# Lecture Notes: Reworking a Minibinder Against an ArsR Family Regulator

The target is an ArsR family transcriptional regulator from Actinomycetota.

Target sequence: MDEVLRAVSDPTRRAILMLVRDGEVPAGEIAAHCPGISRSAVSQHLRILVMAGLLDVRRAGNRRLYRLRTAGLVEAAAFFDTLWSGPLARLKHAAEQEDGGPS

Starting minibinder: SNSILEMLFIFADLLKIAQDPKLSKEAKKKKAKEKADTAISKTSDPNDKKQIQKWYDQAIAAINQ

The two are predicted to dock like this:
Amino acid sequence: MDEVLRAVSDPTRRAILMLVRDGEVPAGEIAAHCPGISRSAVSQHLRILVMAGLLDVRRAGNRRLYRLRTAGLVEAAAFFDTLWSGPLARLKHAAEQEDGGPS
Amino acid sequence: SNSILEMLFIFADLLKIAQDPKLSKEAKKKKAKEKADTAISKTSDPNDKKQIQKWYDQAIAAINQ
């Protein structure tokens, strides 16, 4: 999850995520929306987002199409909730995971 | 209502502020308040406002530890 925090802290990667929020976008179109950034730097950003589990990529012929990975966003949100739930919430979370444990 | 991305970005910013080793407690609290107030001002959905407030309260609690 530290990779997710690092991935979403970069302004360019945030712009990419916002660009693809409504559907699939070709790599070339993503690059066109990143002025002043080389094609190879955009490819690095896309790789970081895929590795963090926030984007999916598929090939359609010679094109790469990117879209939000909804499961990854849900996973990130769930993990973030555990970070700030406090000591009591952590105790509840641990108890819920134990079969036959105290309640 | 805010999208899941917008909410994720707000949460990530508050968490990074609370964890920033370069900031004093006072600077963390000031930056967290500024971030939360700005995010709430841009939010129309009352439930989203309540969620941002909750995250802000959690950030303050973490900073005070």

Structures and outcomes alike are computed, not measured: each effect on binding is a call drawn from how a structure prediction model judged the interface.

## 1. L8I and D13G

After L8I and D13G, the predicted affinity for the target was much lower than that of the parent, here the starting design. Both positions lie on the binder's first helix. L8 had packed against target F80, and I8 kept that contact and added target L73. D13 had formed a salt bridge with target R14, whereas G13 had no steady partner. The lost charge pairing probably hurt, though the mutant cannot separate the two substitutions. The parent stayed as it was.

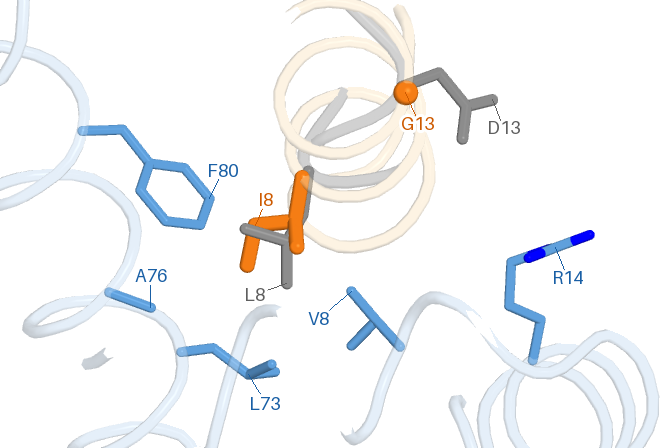
Close-up of L8I and D13G with target residues V8, R14, L73, A76 and F80; the old side chains are gray, the new ones orange and the target's residues blue. Each close-up shows one of several predicted models, with close polar atoms joined by dashes; a bond that most other predictions lack is treated as absent in the text.

## 2. E6A and F11N

The binding call for E6A plus F11N against the target was a large predicted gain. Both residues sit on helix 1. E6 had no steady contact with the target, and neither did A6. F11 had packed on target F80 and W84; N11 still packed on F80 but met W84 through a hydrogen bond instead. Nearby, the binder's L8 gained target A77, while A12 and L15 both gained F80. A polar side chain may suit position 11 because it can hydrogen-bond there, but the two substitutions were not tested apart. Both were carried forward into a new parent.

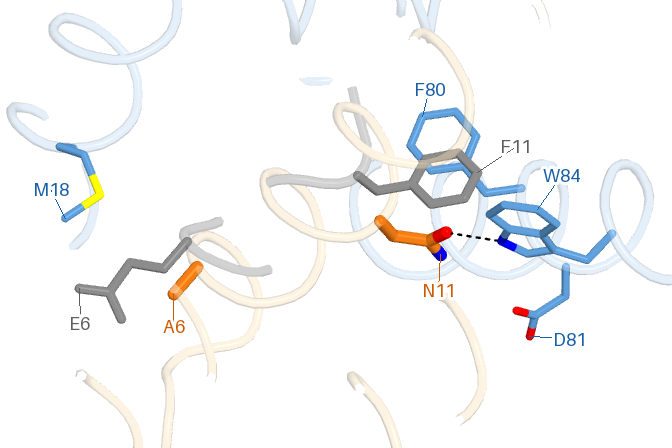
Close-up of F11N and E6A with target residues M18, F80, D81 and W84.

## 3. A18L and A61K

Flag on A18L with A61K: possible affinity loss, and a large one by prediction. A18, towards the end of helix 1, had packed on target W84, and the bulkier L18 did the same. A61, on helix 3, had no steady contact before or after becoming lysine. Elsewhere the binder's N2 gained target R21 and L8 gained V8, but L8 lost A76 and A77, and A12 lost F80. The extra bulk of L18 may have shifted the helix slightly, which would fit those scattered losses. Neither substitution was kept.

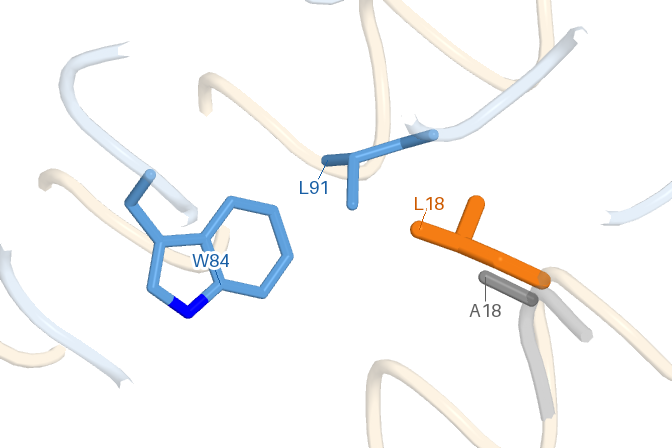
Close-up of A18L with target residues W84 and L91.

## 4. L15W and Q65L

With L15W and Q65L, the binder appeared, by prediction, to bind the target less tightly than the parent. L15, on helix 1, had packed on target F80, L83 and W84. W15 kept L83 and W84, gained L5 and P87, and lost F80. At the binder's C-terminal end, Q65 had only grazed target L88 and K92, while L65 packed on L88 and L91. Three other contacts disappeared: binder L8 with target A77, W55 with W84, and A62 with L88. Tryptophan is much larger than leucine, so it may have displaced its neighbors. The parent was unchanged.

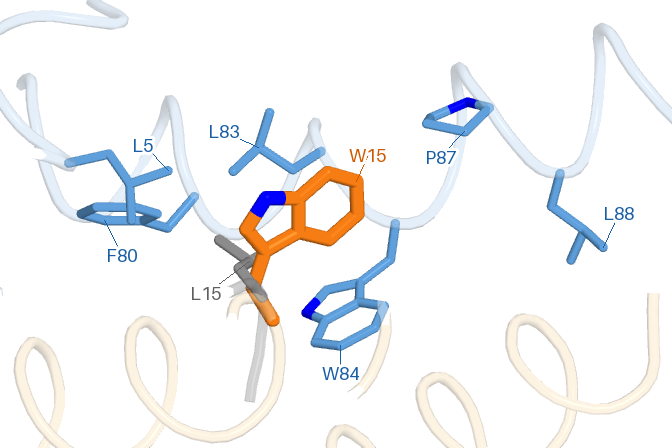
Close-up of L15W with target residues L5, F80, L83, W84, P87 and L88.

## 5. N11Q and Q19F

So, the N11Q and Q19F variant versus the running best: the variant was predicted to bind tighter, by a plain margin. N11 had packed on target F80 and hydrogen-bonded to W84. Q11 kept F80, but its side chain now hydrogen-bonded to the backbone of target A77 and to D81. Q19, further along helix 1, had only brushed target L5 and L83, and F19 merely brushed L83. Some packing was lost: binder F9 with target V8, A12 with F80, and K16 with L5. Glutamine's longer side chain may have allowed the new hydrogen bonds, although Q19F could also have contributed. Both substitutions entered the parent.

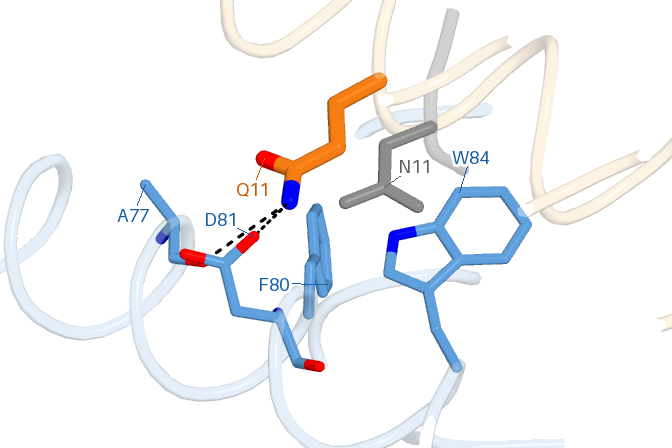
Close-up of N11Q with target residues A77, F80, D81 and W84.

## 6. A12S and A59Y

After A12S and A59Y, the predicted affinity for the target was much lower. A12, on helix 1, had touched target L5, V8, R14 and F80 only lightly; S12 formed a hydrogen bond with S9. A59, on helix 3, had packed on target W84, as did Y59. The binder's N2 gained a hydrogen bond to R21, and the backbone of F9 gained one to R14, but Q11 lost its bond to the backbone of A77. On balance the contacts do not account for so large a drop. The parent kept both alanines.

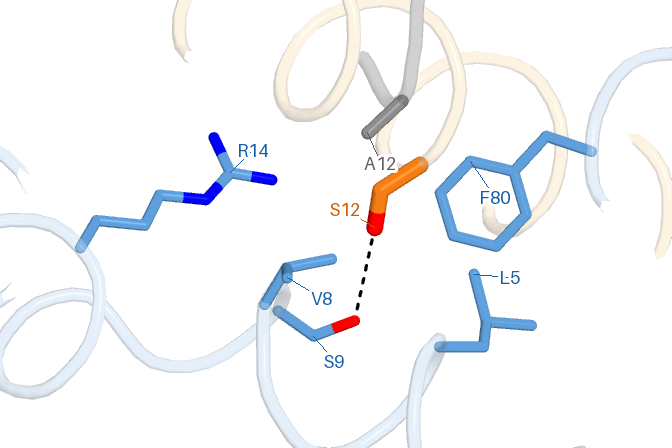
Close-up of A12S with target residues L5, V8, S9, R14 and F80.

## 7. F9K and D13E

The binding call for F9K plus D13E against the target was a large predicted loss. In the parent, F9 packed on target R14, L17 and M18, and D13 formed a salt bridge with R14. The mutant's placement on the target could not be predicted with confidence, so no new contacts can be read. A likely reason is that lysine put a positive charge beside nonpolar L17 and M18 and close to R14, which is also positive. Glutamate kept the negative charge at position 13, but its own effect remains unknown. The parent was retained.

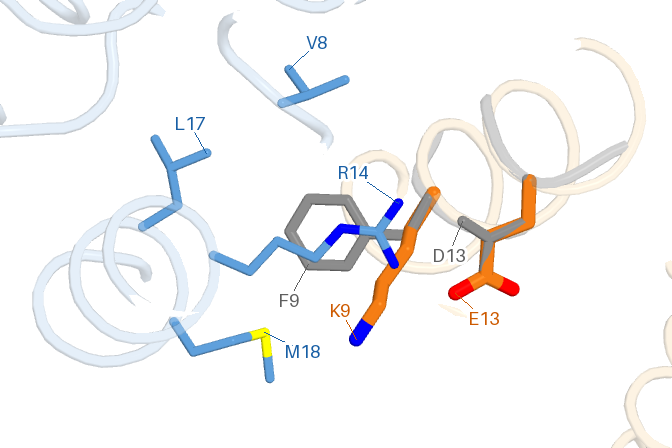
Close-up of F9K and D13E, with the variant laid onto the earlier design's pose, beside target residues V8, R14, L17 and M18.

## 8. L5M and Q11Y

Flag on L5M with Q11Y: possible affinity loss, predicted to be large. L5, near the start of helix 1, had packed on target L17, M18 and L73; M5 kept all three and added L68. Y11 packed on target F80, D81 and W84, with hydrogen bonds to the side chains of D81 and W84 and to the backbone of D81. It gave up Q11's bond to the backbone of A77. The binder's L8, A12 and K16 also gained L73, F80 and L5 respectively. With so many contacts gained, the contacts do not explain the poor result. The parent held.

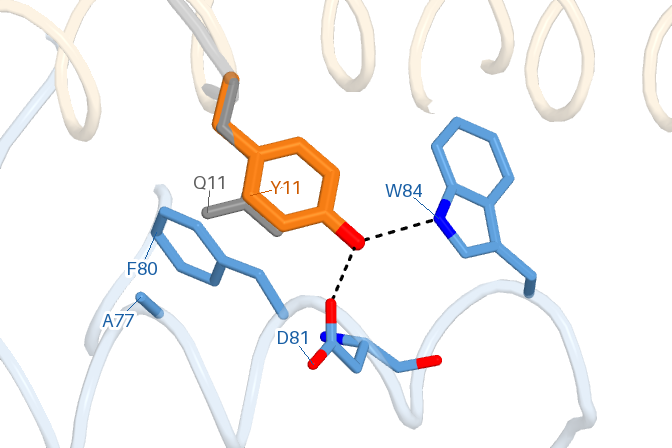
Close-up of Q11Y with target residues A77, F80, D81 and W84.

## 9. F9H and K16R

With F9H and K16R, the binder appeared, by prediction, to bind the target far less tightly. F9 had packed on target R14, L17 and M18, and K16, further along the same helix, had packed on S9. The prediction settled on no dependable arrangement for this mutant, so its contacts are unknown. Histidine is aromatic but more polar than phenylalanine, which may have suited the nonpolar neighbors poorly. K16R preserved the positive charge, yet its share of the loss cannot be told. Neither substitution was adopted.

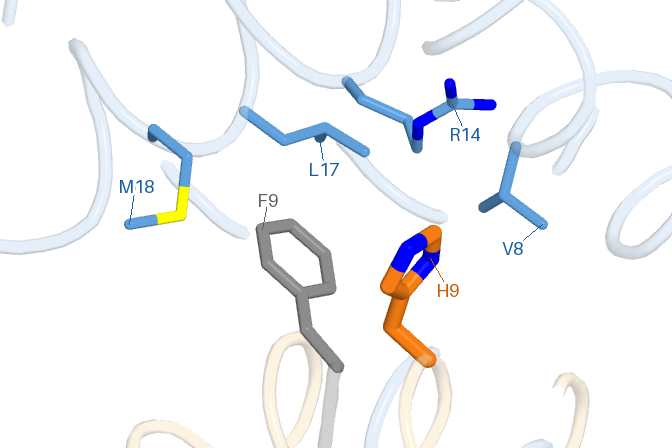
Close-up of F9H with target residues V8, R14, L17 and M18.

## 10. L8E and K16D

So, the L8E and K16D variant versus the running best: the variant was predicted to bind much weaker. L8 had packed on target A76, A77 and F80, a nonpolar surface, while K16 had packed on S9. No trustworthy placement emerged for the mutant. Glutamate's negative charge is a poor match for the two alanines and the phenylalanine, which probably contributed. K16D reversed a charge at the same time, so the loss is shared between two suspects. The parent carried on.

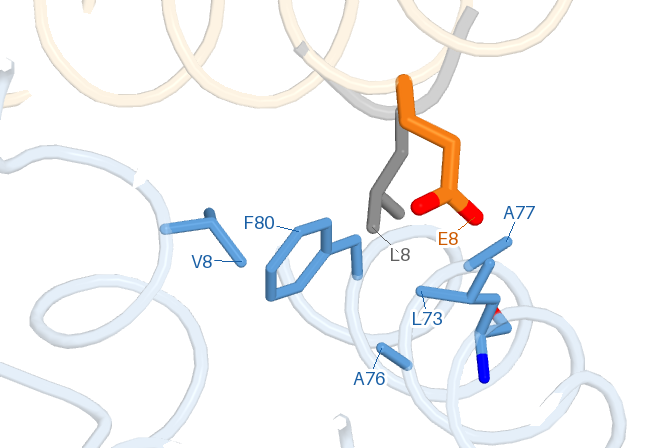
Close-up of L8E, with the variant laid onto the earlier design's pose, beside target residues V8, L73, A76, A77 and F80.

## 11. L5K and L15F

After L5K and L15F, the predicted affinity for the target was much lower. L5 had packed on target L17, M18 and L73, and L15 on L5, F80, L83 and W84. The mutant had no reliably predicted pose, so what replaced those contacts is not known. A lysine charge among L17, M18 and L73 is the simpler suspect, since phenylalanine at position 15 was at least still nonpolar. That remains an inference, as the pair was never split. Both leucines stayed in the parent.

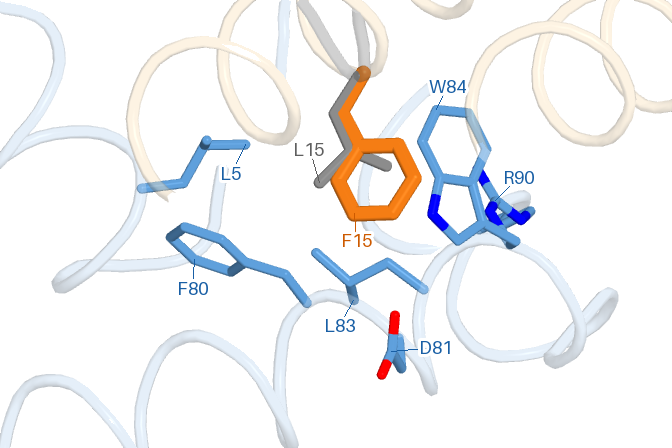
Close-up of L15F, with the variant laid onto the earlier design's pose, beside target residues L5, F80, D81, L83, W84 and R90.

## 12. L14K and P21A

The binding call for L14K plus P21A against the target was a large predicted loss. L14, on helix 1, had packed on target W84. P21, in the loop after that helix, had no steady contact with the target. The model could not place this mutant with any certainty. Replacing a nonpolar side chain with a charged one beside W84 may have weakened the packing, but P21A could have mattered through the binder's own fold. The parent was left alone.

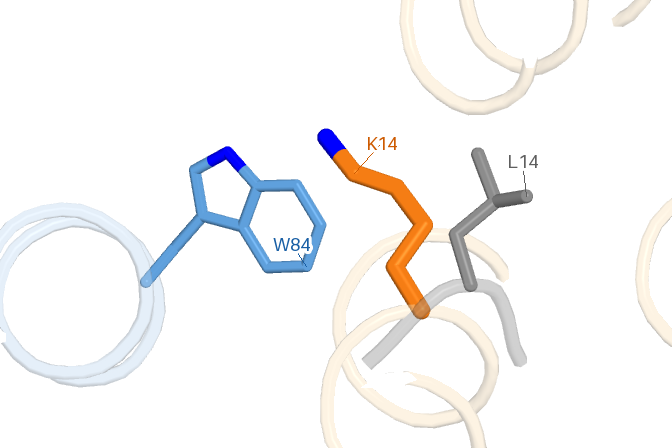
Close-up of L14K with target residue W84.

## 13. A12K and L15W

Flag on A12K with L15W: possible affinity loss, again predicted to be large. A12 had sat in light contact with target L5, V8, R14 and F80, while L15 had packed on L5, F80, L83 and W84. The mutant's position on the target was too uncertain to interpret. Lysine is far larger than alanine and carries the same charge as nearby R14, so crowding or repulsion is plausible. L15W had already appeared in a losing pair, with Q65L, in an earlier parent. The parent kept A12 and L15.

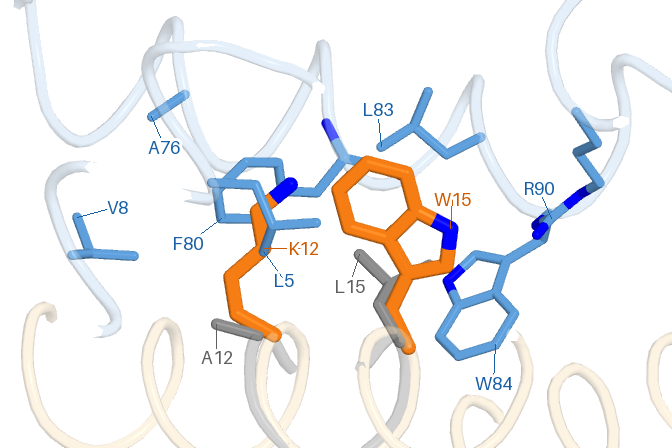
Close-up of L15W and A12K, with the variant laid onto the earlier design's pose, beside target residues L5, V8, A76, F80, L83, W84 and R90.

## 14. L5Q and F9L

With L5Q and F9L, the binder appeared, by prediction, to bind the target far less tightly. L5 had packed on target L17, M18 and L73, and F9 had shared L17 and M18 while also packing on R14. Once more, the predicted pose was not firm enough to show new contacts. Glutamine brought polarity to a nonpolar patch, and leucine took away an aromatic ring; either may have cost packing. The pair does not say which counted more. The parent was not altered.

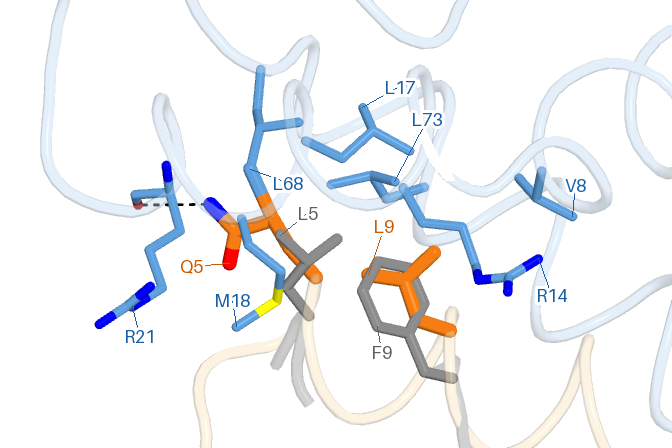
Close-up of F9L and L5Q with target residues V8, R14, L17, M18, R21, L68 and L73.

## 15. Q11H and Q58K

So, the Q11H and Q58K variant versus the running best: they were predicted to bind about the same. Q11 had packed on target F80 and hydrogen-bonded to D81 and the backbone of A77. H11 packed on F80, D81 and W84, with hydrogen bonds to D81 and W84. On helix 3, Q58 had packed on target W84, and so did K58. The binder's A12 also gained F80. New contacts with W84 may have made up for the lost A77 bond. With no predicted advantage, the parent stayed.

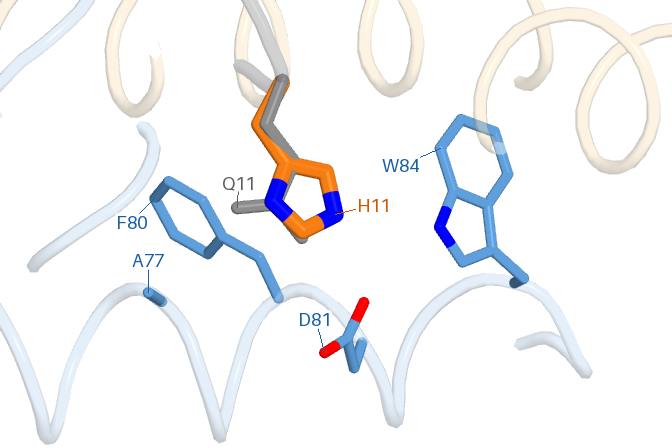
Close-up of Q11H with target residues A77, F80, D81 and W84.

## 16. L15V and Q58I

After L15V and Q58I, the predicted affinity for the target was lower, by a plain margin. L15 had packed on target L5, F80, L83 and W84; the smaller V15 kept all but L5. I58 held on to W84 and added L88. The binder's F9 gained V8 and a backbone hydrogen bond to R14, and Q11 gained a bond to W84. Against that, I4 lost V74, L5 lost L73, and Q11 lost the backbone of A77. Valine's shorter side chain may have filled the site less well. The parent kept L15 and Q58.

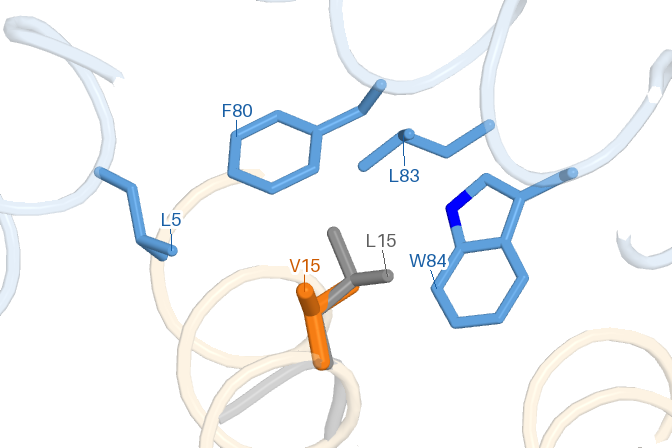
Close-up of L15V, with the old binder laid onto the new pose, beside target residues L5, F80, L83 and W84.

## 17. L8F and D13Y

The binding call for L8F plus D13Y against the target was a plain predicted loss. F8 kept L8's packing on target A76, A77 and F80 and added V8 and L73. D13 had formed a salt bridge with R14, and Y13 found no steady partner. The binder's Q11 gained packing on A77 and A12 gained F80, but I4 lost both L73 and V74. Losing the negative charge opposite R14 may have outweighed the added packing. Neither substitution was taken up.

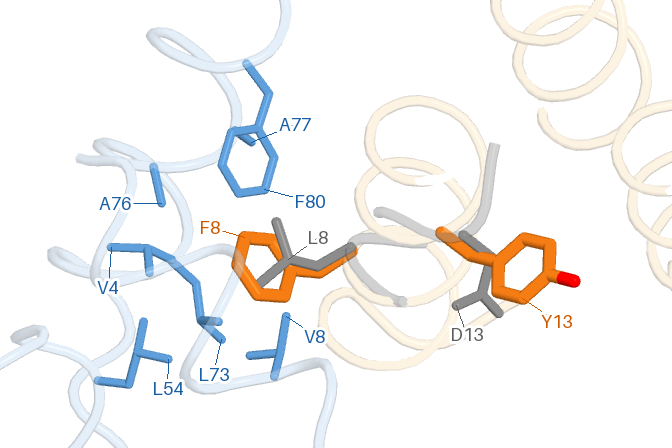
Close-up of L8F and D13Y with target residues V4, V8, L54, L73, A76, A77 and F80.

## 18. Q11K and K16Y

Flag on Q11K with K16Y: possible affinity loss, of plain size by prediction. K11 kept Q11's packing on target F80 and its hydrogen bond to the backbone of A77, and formed a salt bridge with D81. K16 had packed on target S9, while Y16 packed on L5, R6 and S9. The binder's F9 gained V8, and I4 lost V74. Most of these changes look favorable, so the contacts leave the loss unexplained. The parent remained in place.

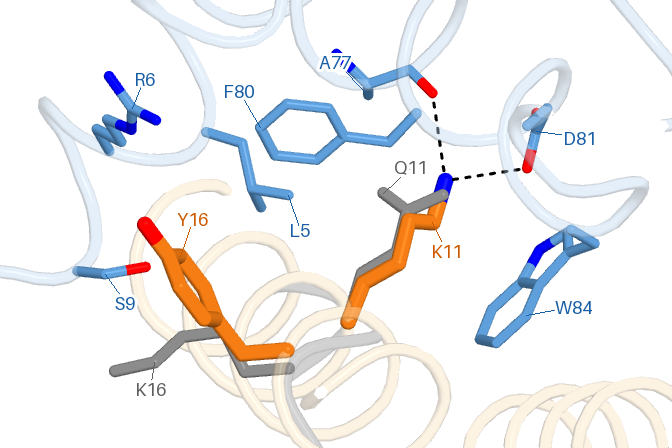
Close-up of Q11K and K16Y with target residues L5, R6, S9, A77, F80, D81 and W84.

## The final design

The best design was the one formed by mutant 5. Relative to the start it carried E6A, F11Q (reached by way of N11) and Q19F, and it was predicted to bind far better, with a confidently modelled interface.

Final sequence: SNSILAMLFIQADLLKIAFDPKLSKEAKKKKAKEKADTAISKTSDPNDKKQIQKWYDQAIAAINQ

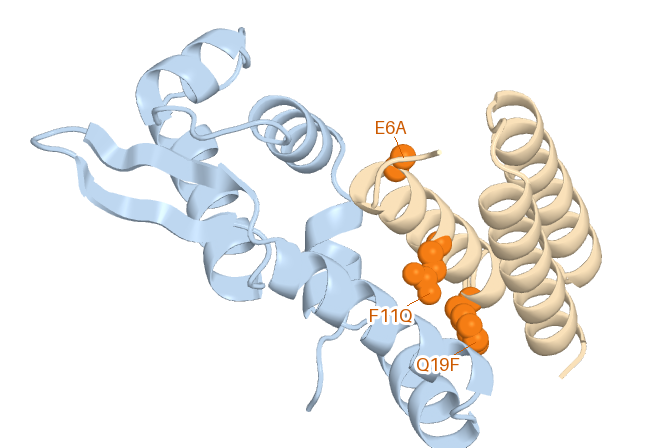
The whole final complex, with the target in pale blue, the binder in pale orange and the side chains that differ from the start as orange spheres.

## What this target wants from a binder

The predictions favor a first helix that presents a mostly nonpolar face to the target. Its I4 and L5 meet target L73, with I4 also on V74 and L5 on L17 and M18. L8 covers A76, A77 and F80, F9 covers R14, L17 and M18, and L14 and L15 meet W84, with L15 reaching L5, F80 and L83 too. At positions 5, 8, 9, 14 and 15, every replacement tried belonged to a losing pair, including nonpolar ones, so the predictions favor keeping these side chains. Charge there looks especially risky.

Position 11 is different. It borders F80, D81 and the backbone of A77, and the predictions favor a polar side chain able to hydrogen-bond. Asparagine and then glutamine arrived in winning pairs, and histidine held level in its pair. Tyrosine and lysine came in losing pairs despite good contacts, so contacts alone are not a sufficient guide.

At position 13, aspartate pairs with target R14, and glycine, glutamate and tyrosine all came in losing pairs. Position 12 seems to want a small side chain: both serine and lysine appeared in pairs with large losses. K16 is best left alone on present evidence, and so are A18 and A59, where larger side chains kept W84 but came in losing pairs. Q58 also rests on W84, and lysine there was tolerated alongside Q11H.

Because every mutant carried two substitutions, these are lessons about positions in company, not proofs about single residues. The next useful step would be to test E6A, F11Q and Q19F one at a time.